# Reading the interface between ComK and a minibinder

The target is ComK from Bacillota, a protein known in Bacillus for regulating the ability to take up DNA. Its binding site spans a helical face rich in basic side chains and a neighbouring patch of strands and loops, where nonpolar and acidic residues mix.

Target sequence, possibly a single domain: MTEIQYYDILAIRPEYVSGTGDCTEIIYESGEVYIVNKNIKSVVNNMAHYYCTDLRANRHNYGKTLGIKNNVPIVLSDKYILVPYKARKPWNKRDGAYGYINLFNYVDLCKEQEDDYILMTEGIKLKLFQNLESFGKRVHLAKRLLTERR

Starting minibinder, 92 residues: GLERLEAMAKEKLRAKARAVGDEIVEETVRNMTLEVQTDEYGLVAAIAVIQGKQYTLTLPNLKDDPSEEELNEYADKIGLYALELVLYQLSQ

Co-folded model of the target and the binder:
């Protein structure tokens, strides 16, 4: 089995895979897409490990800075910020709904027909299952966090 | 500063558009605007207006005194992302 690369990731989102369970779809900056047999929490923990980032400290300190307790952006480096977004309506309440995007691959928010999307680089569109304006505000919070680290 | 980076990014974009070899892509790039500036958060932003639609890419800052190679790579990334936006816009 090929080792999972935890860098150059554009986005991750939870994905149900028949016969396997609750997996993660990893979309790389190249546009390549892989499904791995690890849940979102495991993938995020491994990304944090790769970047030597303490997730508890991140949530506490940056949550305090932004005045929020939930959906706190994760700063992995000066060039890599994970912004959480509601990526699905889970089948079970115990299953997570959230994926993550890299702030520096984010382009815009758009509507097509009845659905909302996040437009990323590589022409990639990610279906958004939360209020579009609310997610836009989360992007602004992530940018504000970067300026306050200066 | 950013004026040099903007000029480099435009040249990268034009070169990439020529490499595609599609007259519609090249015409679209000729008629678009691409600006590199600091946004309200002090972050580098590349702003592209393509067929009347504005796209904004927030980019990591070059915080160290960048080498010529680092500057060239940064400009190349902007050019690449701008071309991707052109192709996306044309696919709409």
């Amino acid at each position: 089995m090929t080792e999972i690369q935890y860098y150059d990731i554009l986005a991750i989102r939870p994905e149900y895979v028949s016969g396997t369970g609750d997996c993660t779809e990893i979309i790389y900056e190249s546009g390549e897409v892989y499904i791995v047999n690890k849940n979102i929490k495991s993938v995020v923990n491994n990304m944090a490990h790769y970047y030597c980032t303490d997730l508890r400290a991140n949530r506490h300190n940056y949550g305090k800075t932004l005045g929020i307790k939930n959906n706190v952006p994760i700063v992995l480096s000066d060039k890599y910020i994970l912004v959480p977004y509601k990526a699905r309506k889970p089948w079970n309440k115990r299953d997570g709904a959230y994926g993550y995007i890299n702030l520096f691959n984010y382009v815009d928010l758009c509507k097509e027909q009845e659905d909302d999307y996040i437009l990323m680089t590589e022409g990639i569109k990610l279906k958004l299952f939360q209020n579009l304006e609310s997610f836009g505000k989360r992007v602004h919070l992530a940018k504000r966090l970067l300026t306050e680290r200066r | 500063g950013l004026e040099r980076l903007e000029a480099m990014a435009k040249e990268k974009l034009r070169a990439k558009a020529r490499a595609v070899g599609d007259e519609i892509v090249e015409e679209t790039v000729r008629n678009m605007t691409l600006e590199v500036q600091t946004d309200e958060y002090g972050l580098v932003a590349a702003i592209a207006v393509i067929q009347g639609k504005q796209y904004t890419l927030t980019l990591p800052n070059l915080k160290d005194d960048p080498s010529e190679e680092e500057l060239n790579e940064y400009a190349d990334k902007i050019g690449l992302y701008a071309l991707e936006l052109v192709l996306y816009q044309l696919s709409q």

The target's helical face includes H140, K143, R144 and L146, while the neighbouring patch includes V107, D108, L119 and E122. All structures and outcomes here come from computation, and none has been measured in an experiment. Each variant is compared with the working design, the best sequence up to that point.

## Helix 3 and the binder's loops

What does Y88A do in the binder's third helix? Computed binding goes down sharply. Y88 rests against target L119, whereas the alanine variant cannot be placed reliably on ComK. A methyl group is probably too small to cover the nonpolar surface that the ring covers.

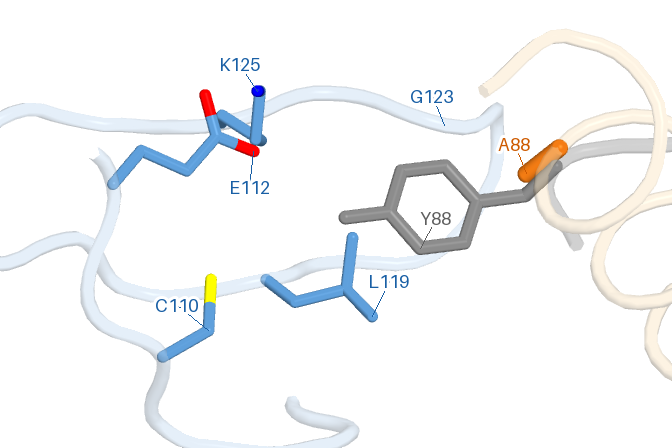
Y88A, superimposed on the earlier pose near target L119 and G123, with the old side chain gray, the new one orange and target residues blue. Throughout, dashed lines are the polar contacts of just the one model drawn; the discussion ignores those that don't recur across predictions.

How does the loop mutation Y41H fare? It is far inferior by the score. Binder Y41 hydrogen-bonds to target H140 and lies against K143 and R144, but with histidine no dependable complex emerges. The shorter, more polar side chain may be unable to supply both that bond and that packing.

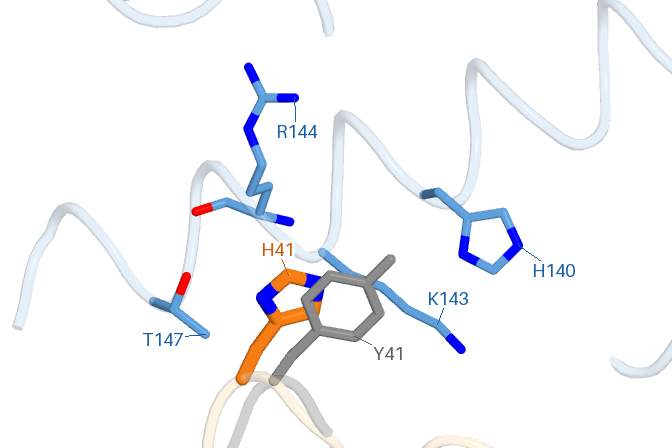
Y41H, overlaid on the earlier pose beside target H140, K143 and R144.

Back in helix 3, what follows from Y88F? Computed binding is essentially unchanged, and the working design keeps tyrosine. Phenylalanine still meets target L119 and also contacts G123, while binder L43 picks up target T147. Taken with the alanine result, this suggests that the ring matters here and the hydroxyl is dispensable.

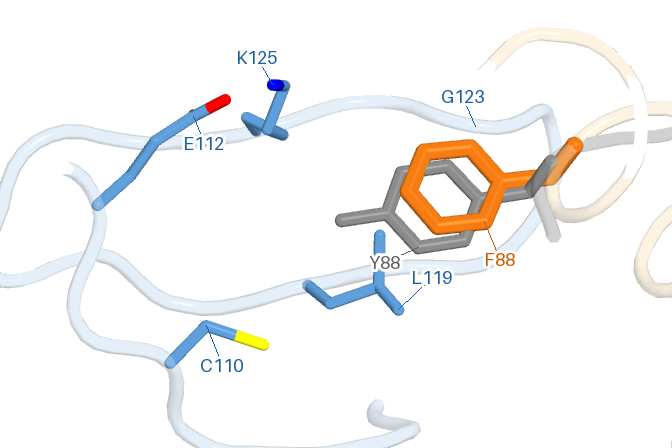
Y88F among target C110, E112, L119, G123 and K125.

Does K63N, in a binder loop, change the prediction? The variant comes out about level and is not kept. Lysine has no lasting partner on the target, and asparagine only brushes K79. Elsewhere, binder D39 gains a salt bridge to target K143 and binder Y41 settles against H140, yet these added contacts bring no clear advantage.

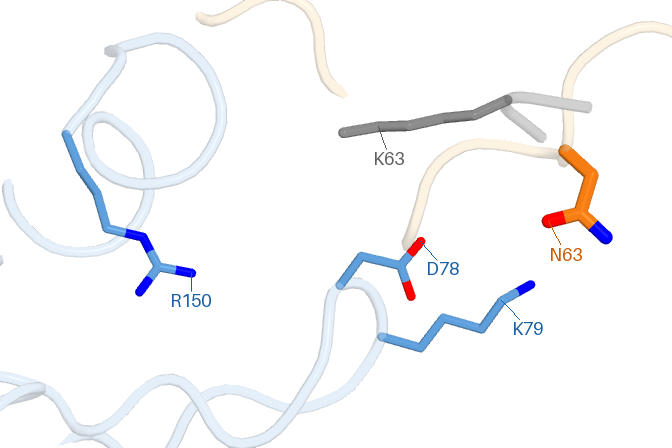
K63N with target D78, K79 and R150.

What is the effect of Y81K in helix 3? It is expected to hurt badly. Binder Y81 forms a hydrogen bond with target N105 and leans on T121; the lysine variant has no convincing bound arrangement. Lysine can donate hydrogen bonds too, but its flexible, charged chain is presumably a poor substitute for a flat ring that holds a hydroxyl in place.

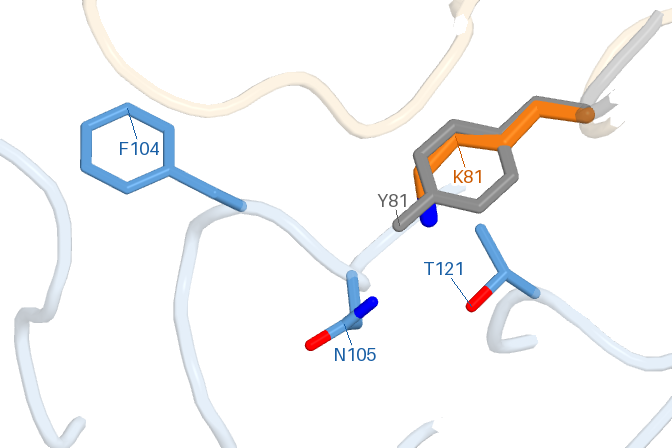
Y81K, set on the earlier pose near target F104, N105 and T121.

## The binder's strands and the surroundings of target E122

What happens with G42E in strand 2? Computed binding falls steeply. Binder G42 only grazes target R150, and although glutamate might seem a natural partner for arginine, the model finds no trustworthy placement. That faint contact does not explain the loss. Possibly the position needs glycine's small size or unusual backbone freedom, since it sits between the interface residues Y41 and L43.

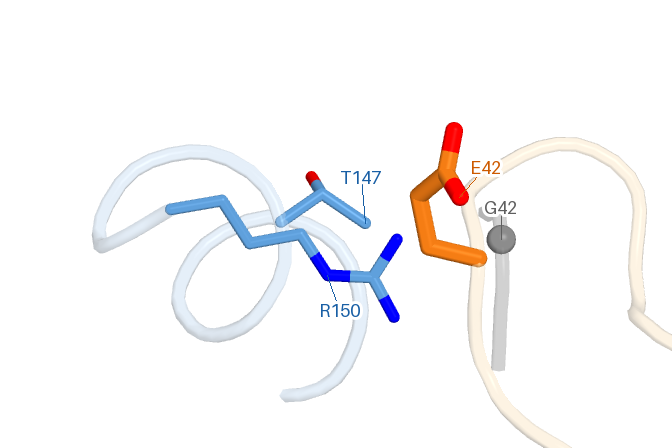
G42E, overlaid on the earlier pose beside target T147 and R150.

How does L80R in helix 3 compare? It is superior by the score and enters the working design. Leucine makes no consistent contact with ComK, whereas arginine forms a salt bridge with target E122. A long, positive side chain appears to put an idle position to use beside an acidic loop.

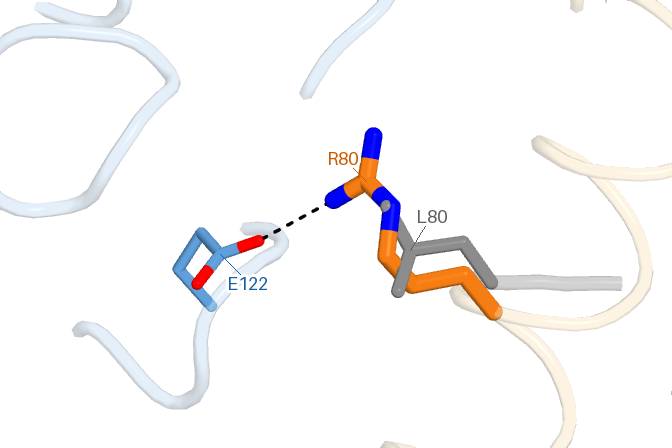
L80R and target E122.

What comes of T58R in strand 3? This variant is inferior by a wide margin. Binder T58 nestles against target F104 and K143 and hydrogen-bonds to the latter. With arginine, the binding geometry becomes uncertain. A likely reason is that it crowds a snug spot while bringing positive charge up to a lysine.

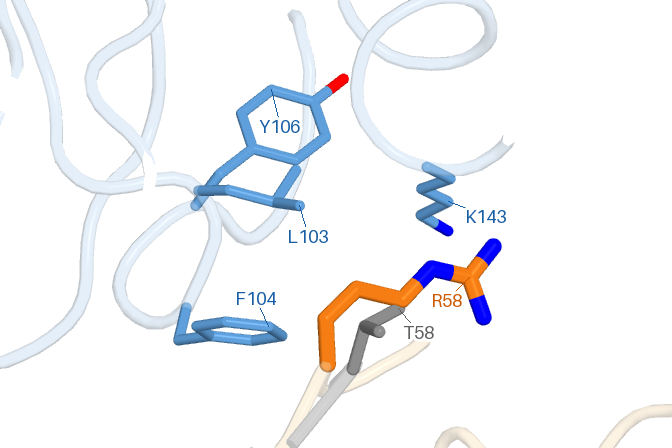
T58R, superimposed on the earlier pose near target F104, Y106 and K143.

Where does E84N in helix 3 leave the design? Computed binding goes up, and the mutation is carried forward with L80R. Binder E84 packs against target E122 and hydrogen-bonds to its backbone, but in doing so brings two negative charges together. Neutral asparagine retains packing and a hydrogen bond to E122, so relief of repulsion is the plausible gain. The interface also shifts elsewhere: binder L85 regains a contact with target V107 seen in the starting design, while binder K53 loses its salt bridge to D108.

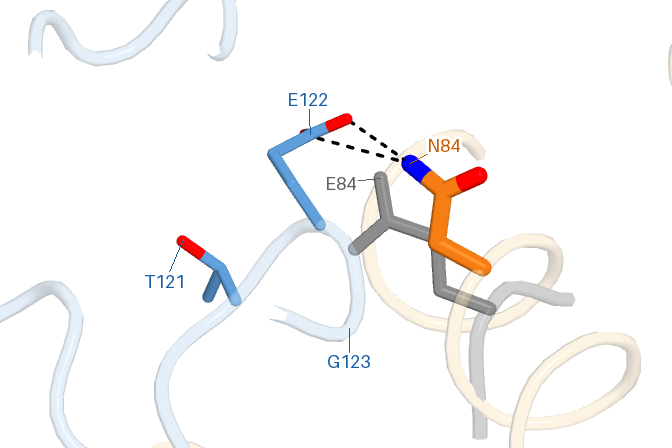
E84N beside target T121, E122 and G123.

With N84 in place, what does R80K do? It makes little difference to the score, so arginine stays. The salt bridge to target E122 gives way to glancing contacts with E29 and E122. Because lysine does about as well without the bridge, positive charge near these acids may matter more than one exact pairing.

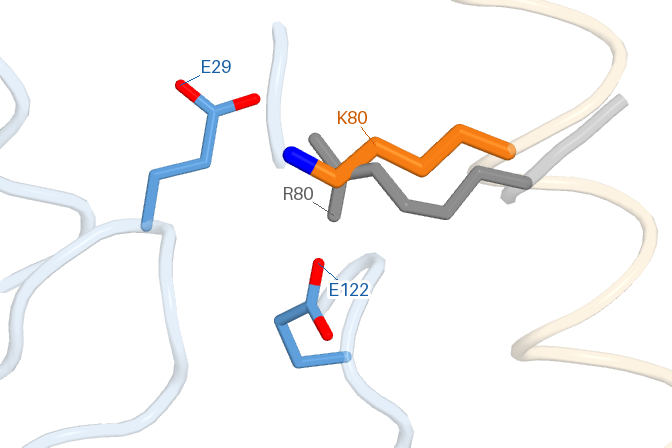
R80K with target E29 and E122.

## The target's helical face and the strand bearing D108

How is L43K, in binder strand 2, likely to behave? It is expected to hurt a great deal. L43 sits against target L146 and K143, and the lysine variant yields no reliable bound structure. Leucine can pack along the hydrocarbon stem of a target lysine, whereas a second lysine probably weakens that nonpolar fit and adds repulsion.

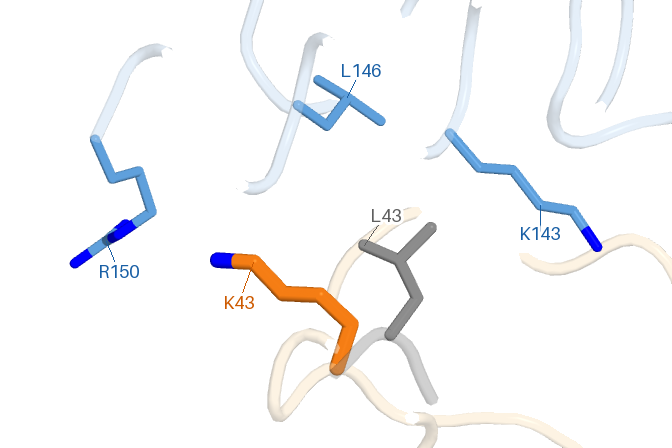
L43K, set on the earlier pose near target K143, L146 and R150.

And L43A at the same position? Computed binding again drops a long way. Alanine loses the packing against target K143 and scarcely reaches L146. Since this mutation adds no charge, repulsion alone cannot account for both results, and the position seems to need nonpolar bulk.

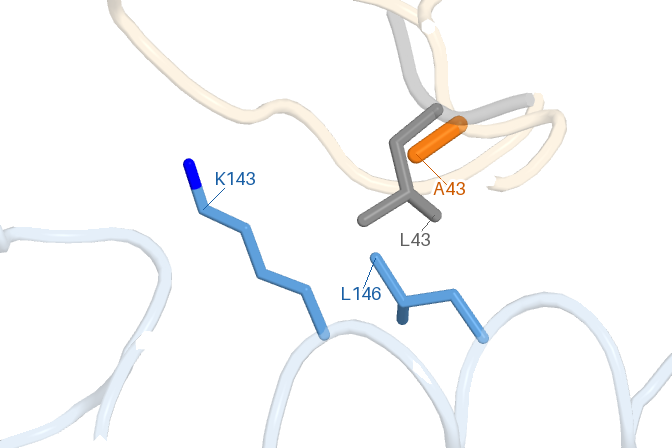
L43A beside target K143 and L146.

What does K53R bring to strand 3? The result is roughly a tie, and lysine remains. In the working design, binder K53 now has only a marginal contact with target D108, and arginine finds no stable partner. Neither residue appears to contribute much, even with an opposite charge nearby.

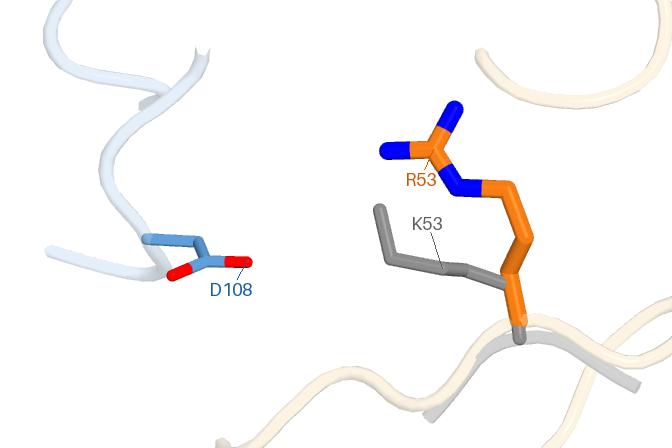
K53R and target D108.

How does the binder loop respond to Y41W? The variant is inferior by the score, though less severely than Y41H was in its comparison. Tryptophan still lies against target H140 and R144, but gives up tyrosine's hydrogen bond to H140 and its packing on K143. Together, the two substitutions suggest that this spot suits tyrosine's particular shape and hydroxyl, beyond aromatic character alone.

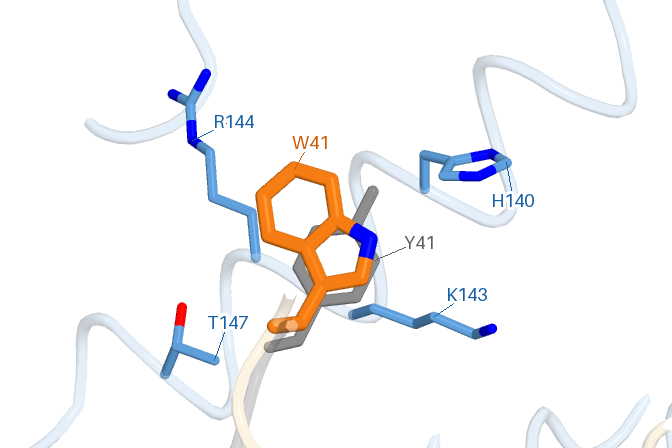
Y41W among target H140, K143, R144 and T147.

## Binder helix 1 and strand 3

What does A7E in helix 1 mean for the complex? Computed binding holds about steady, and the mutation is left out. Neither alanine nor glutamate makes a persistent contact with ComK, so the new charge is probably too remote to matter.

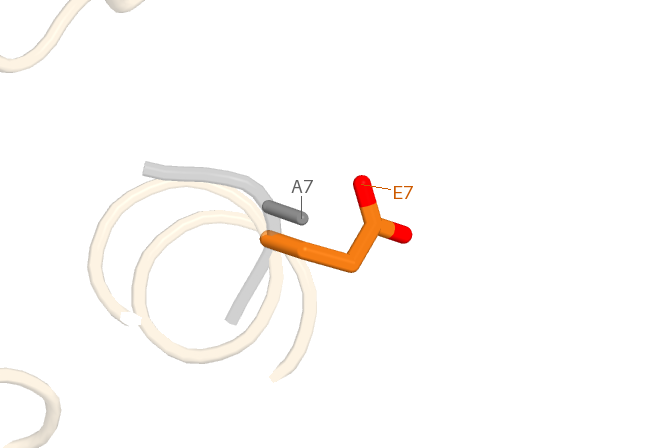
A7E, with no target residue close enough to be drawn.

How does L59F in strand 3 turn out? It is expected to help and joins the working design. Leucine and phenylalanine both merely skim target F104, and binder L85 loses its packing against V107, so the contacts do not explain the gain. The larger ring might steady the strand between binder T58 and P60, both of which press on F104, but that is conjecture.

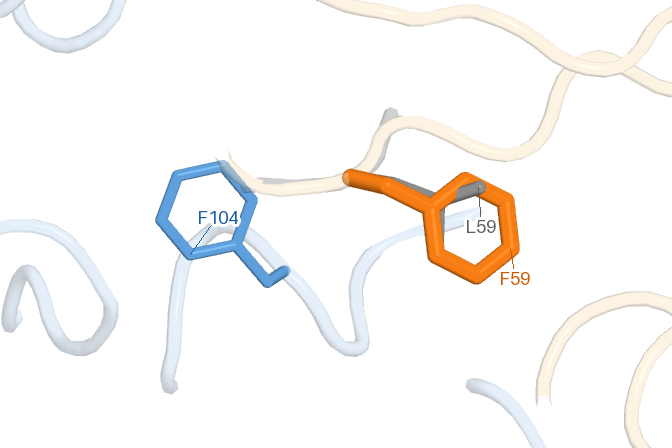
L59F beside target F104.

## The interface as a whole

The best design carries L59F+L80R+E84N. It is far superior to the starting design by the score, and its interface is predicted with confidence.

Its sequence: GLERLEAMAKEKLRAKARAVGDEIVEETVRNMTLEVQTDEYGLVAAIAVIQGKQYTLTFPNLKDDPSEEELNEYADKIGRYALNLVLYQLSQ

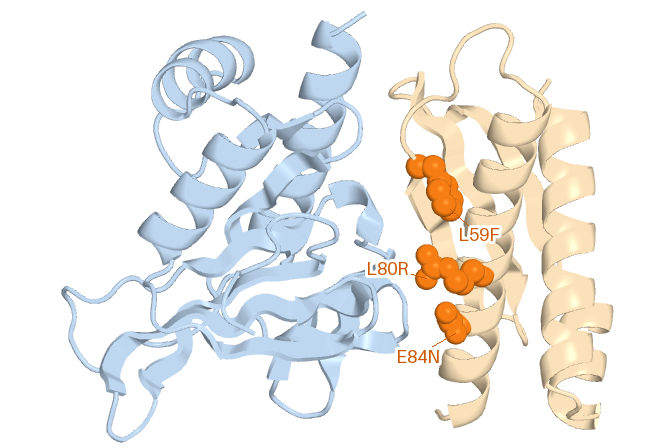
The whole final complex, with the target pale blue, the binder pale orange and the side chains that differ from the start as orange spheres.

On ComK's helical face, the predictions favor uncharged binder side chains that fit closely: tyrosine at 41 against target H140, K143 and R144, leucine at 43 against K143 and L146, and compact threonine at 58 against F104 and K143. Glycine is preferred to glutamate at binder position 42, and phenylalanine to leucine at 59, although direct contacts explain neither preference.

Across the rest of the site, they favor aromatic rings. Binder Y81 covers target T121 and, in the final model, hydrogen-bonds to E29 and N105, while either tyrosine or phenylalanine at 88 covers L119. Binder Y55 and P60 add packing, though no variant tests them. Near target E122, the preferred combination is a positive residue at binder position 80 and a neutral hydrogen-bonding one at 84.

The predictions argue against shrinking binder L43 or Y88 to alanine, exchanging Y41 for histidine or tryptophan, placing long positive side chains at 43, 58 or 81, and leaving an acid at 84 beside target E122. The substitutions tried at binder positions 7, 53 and 63 make little difference to computed binding.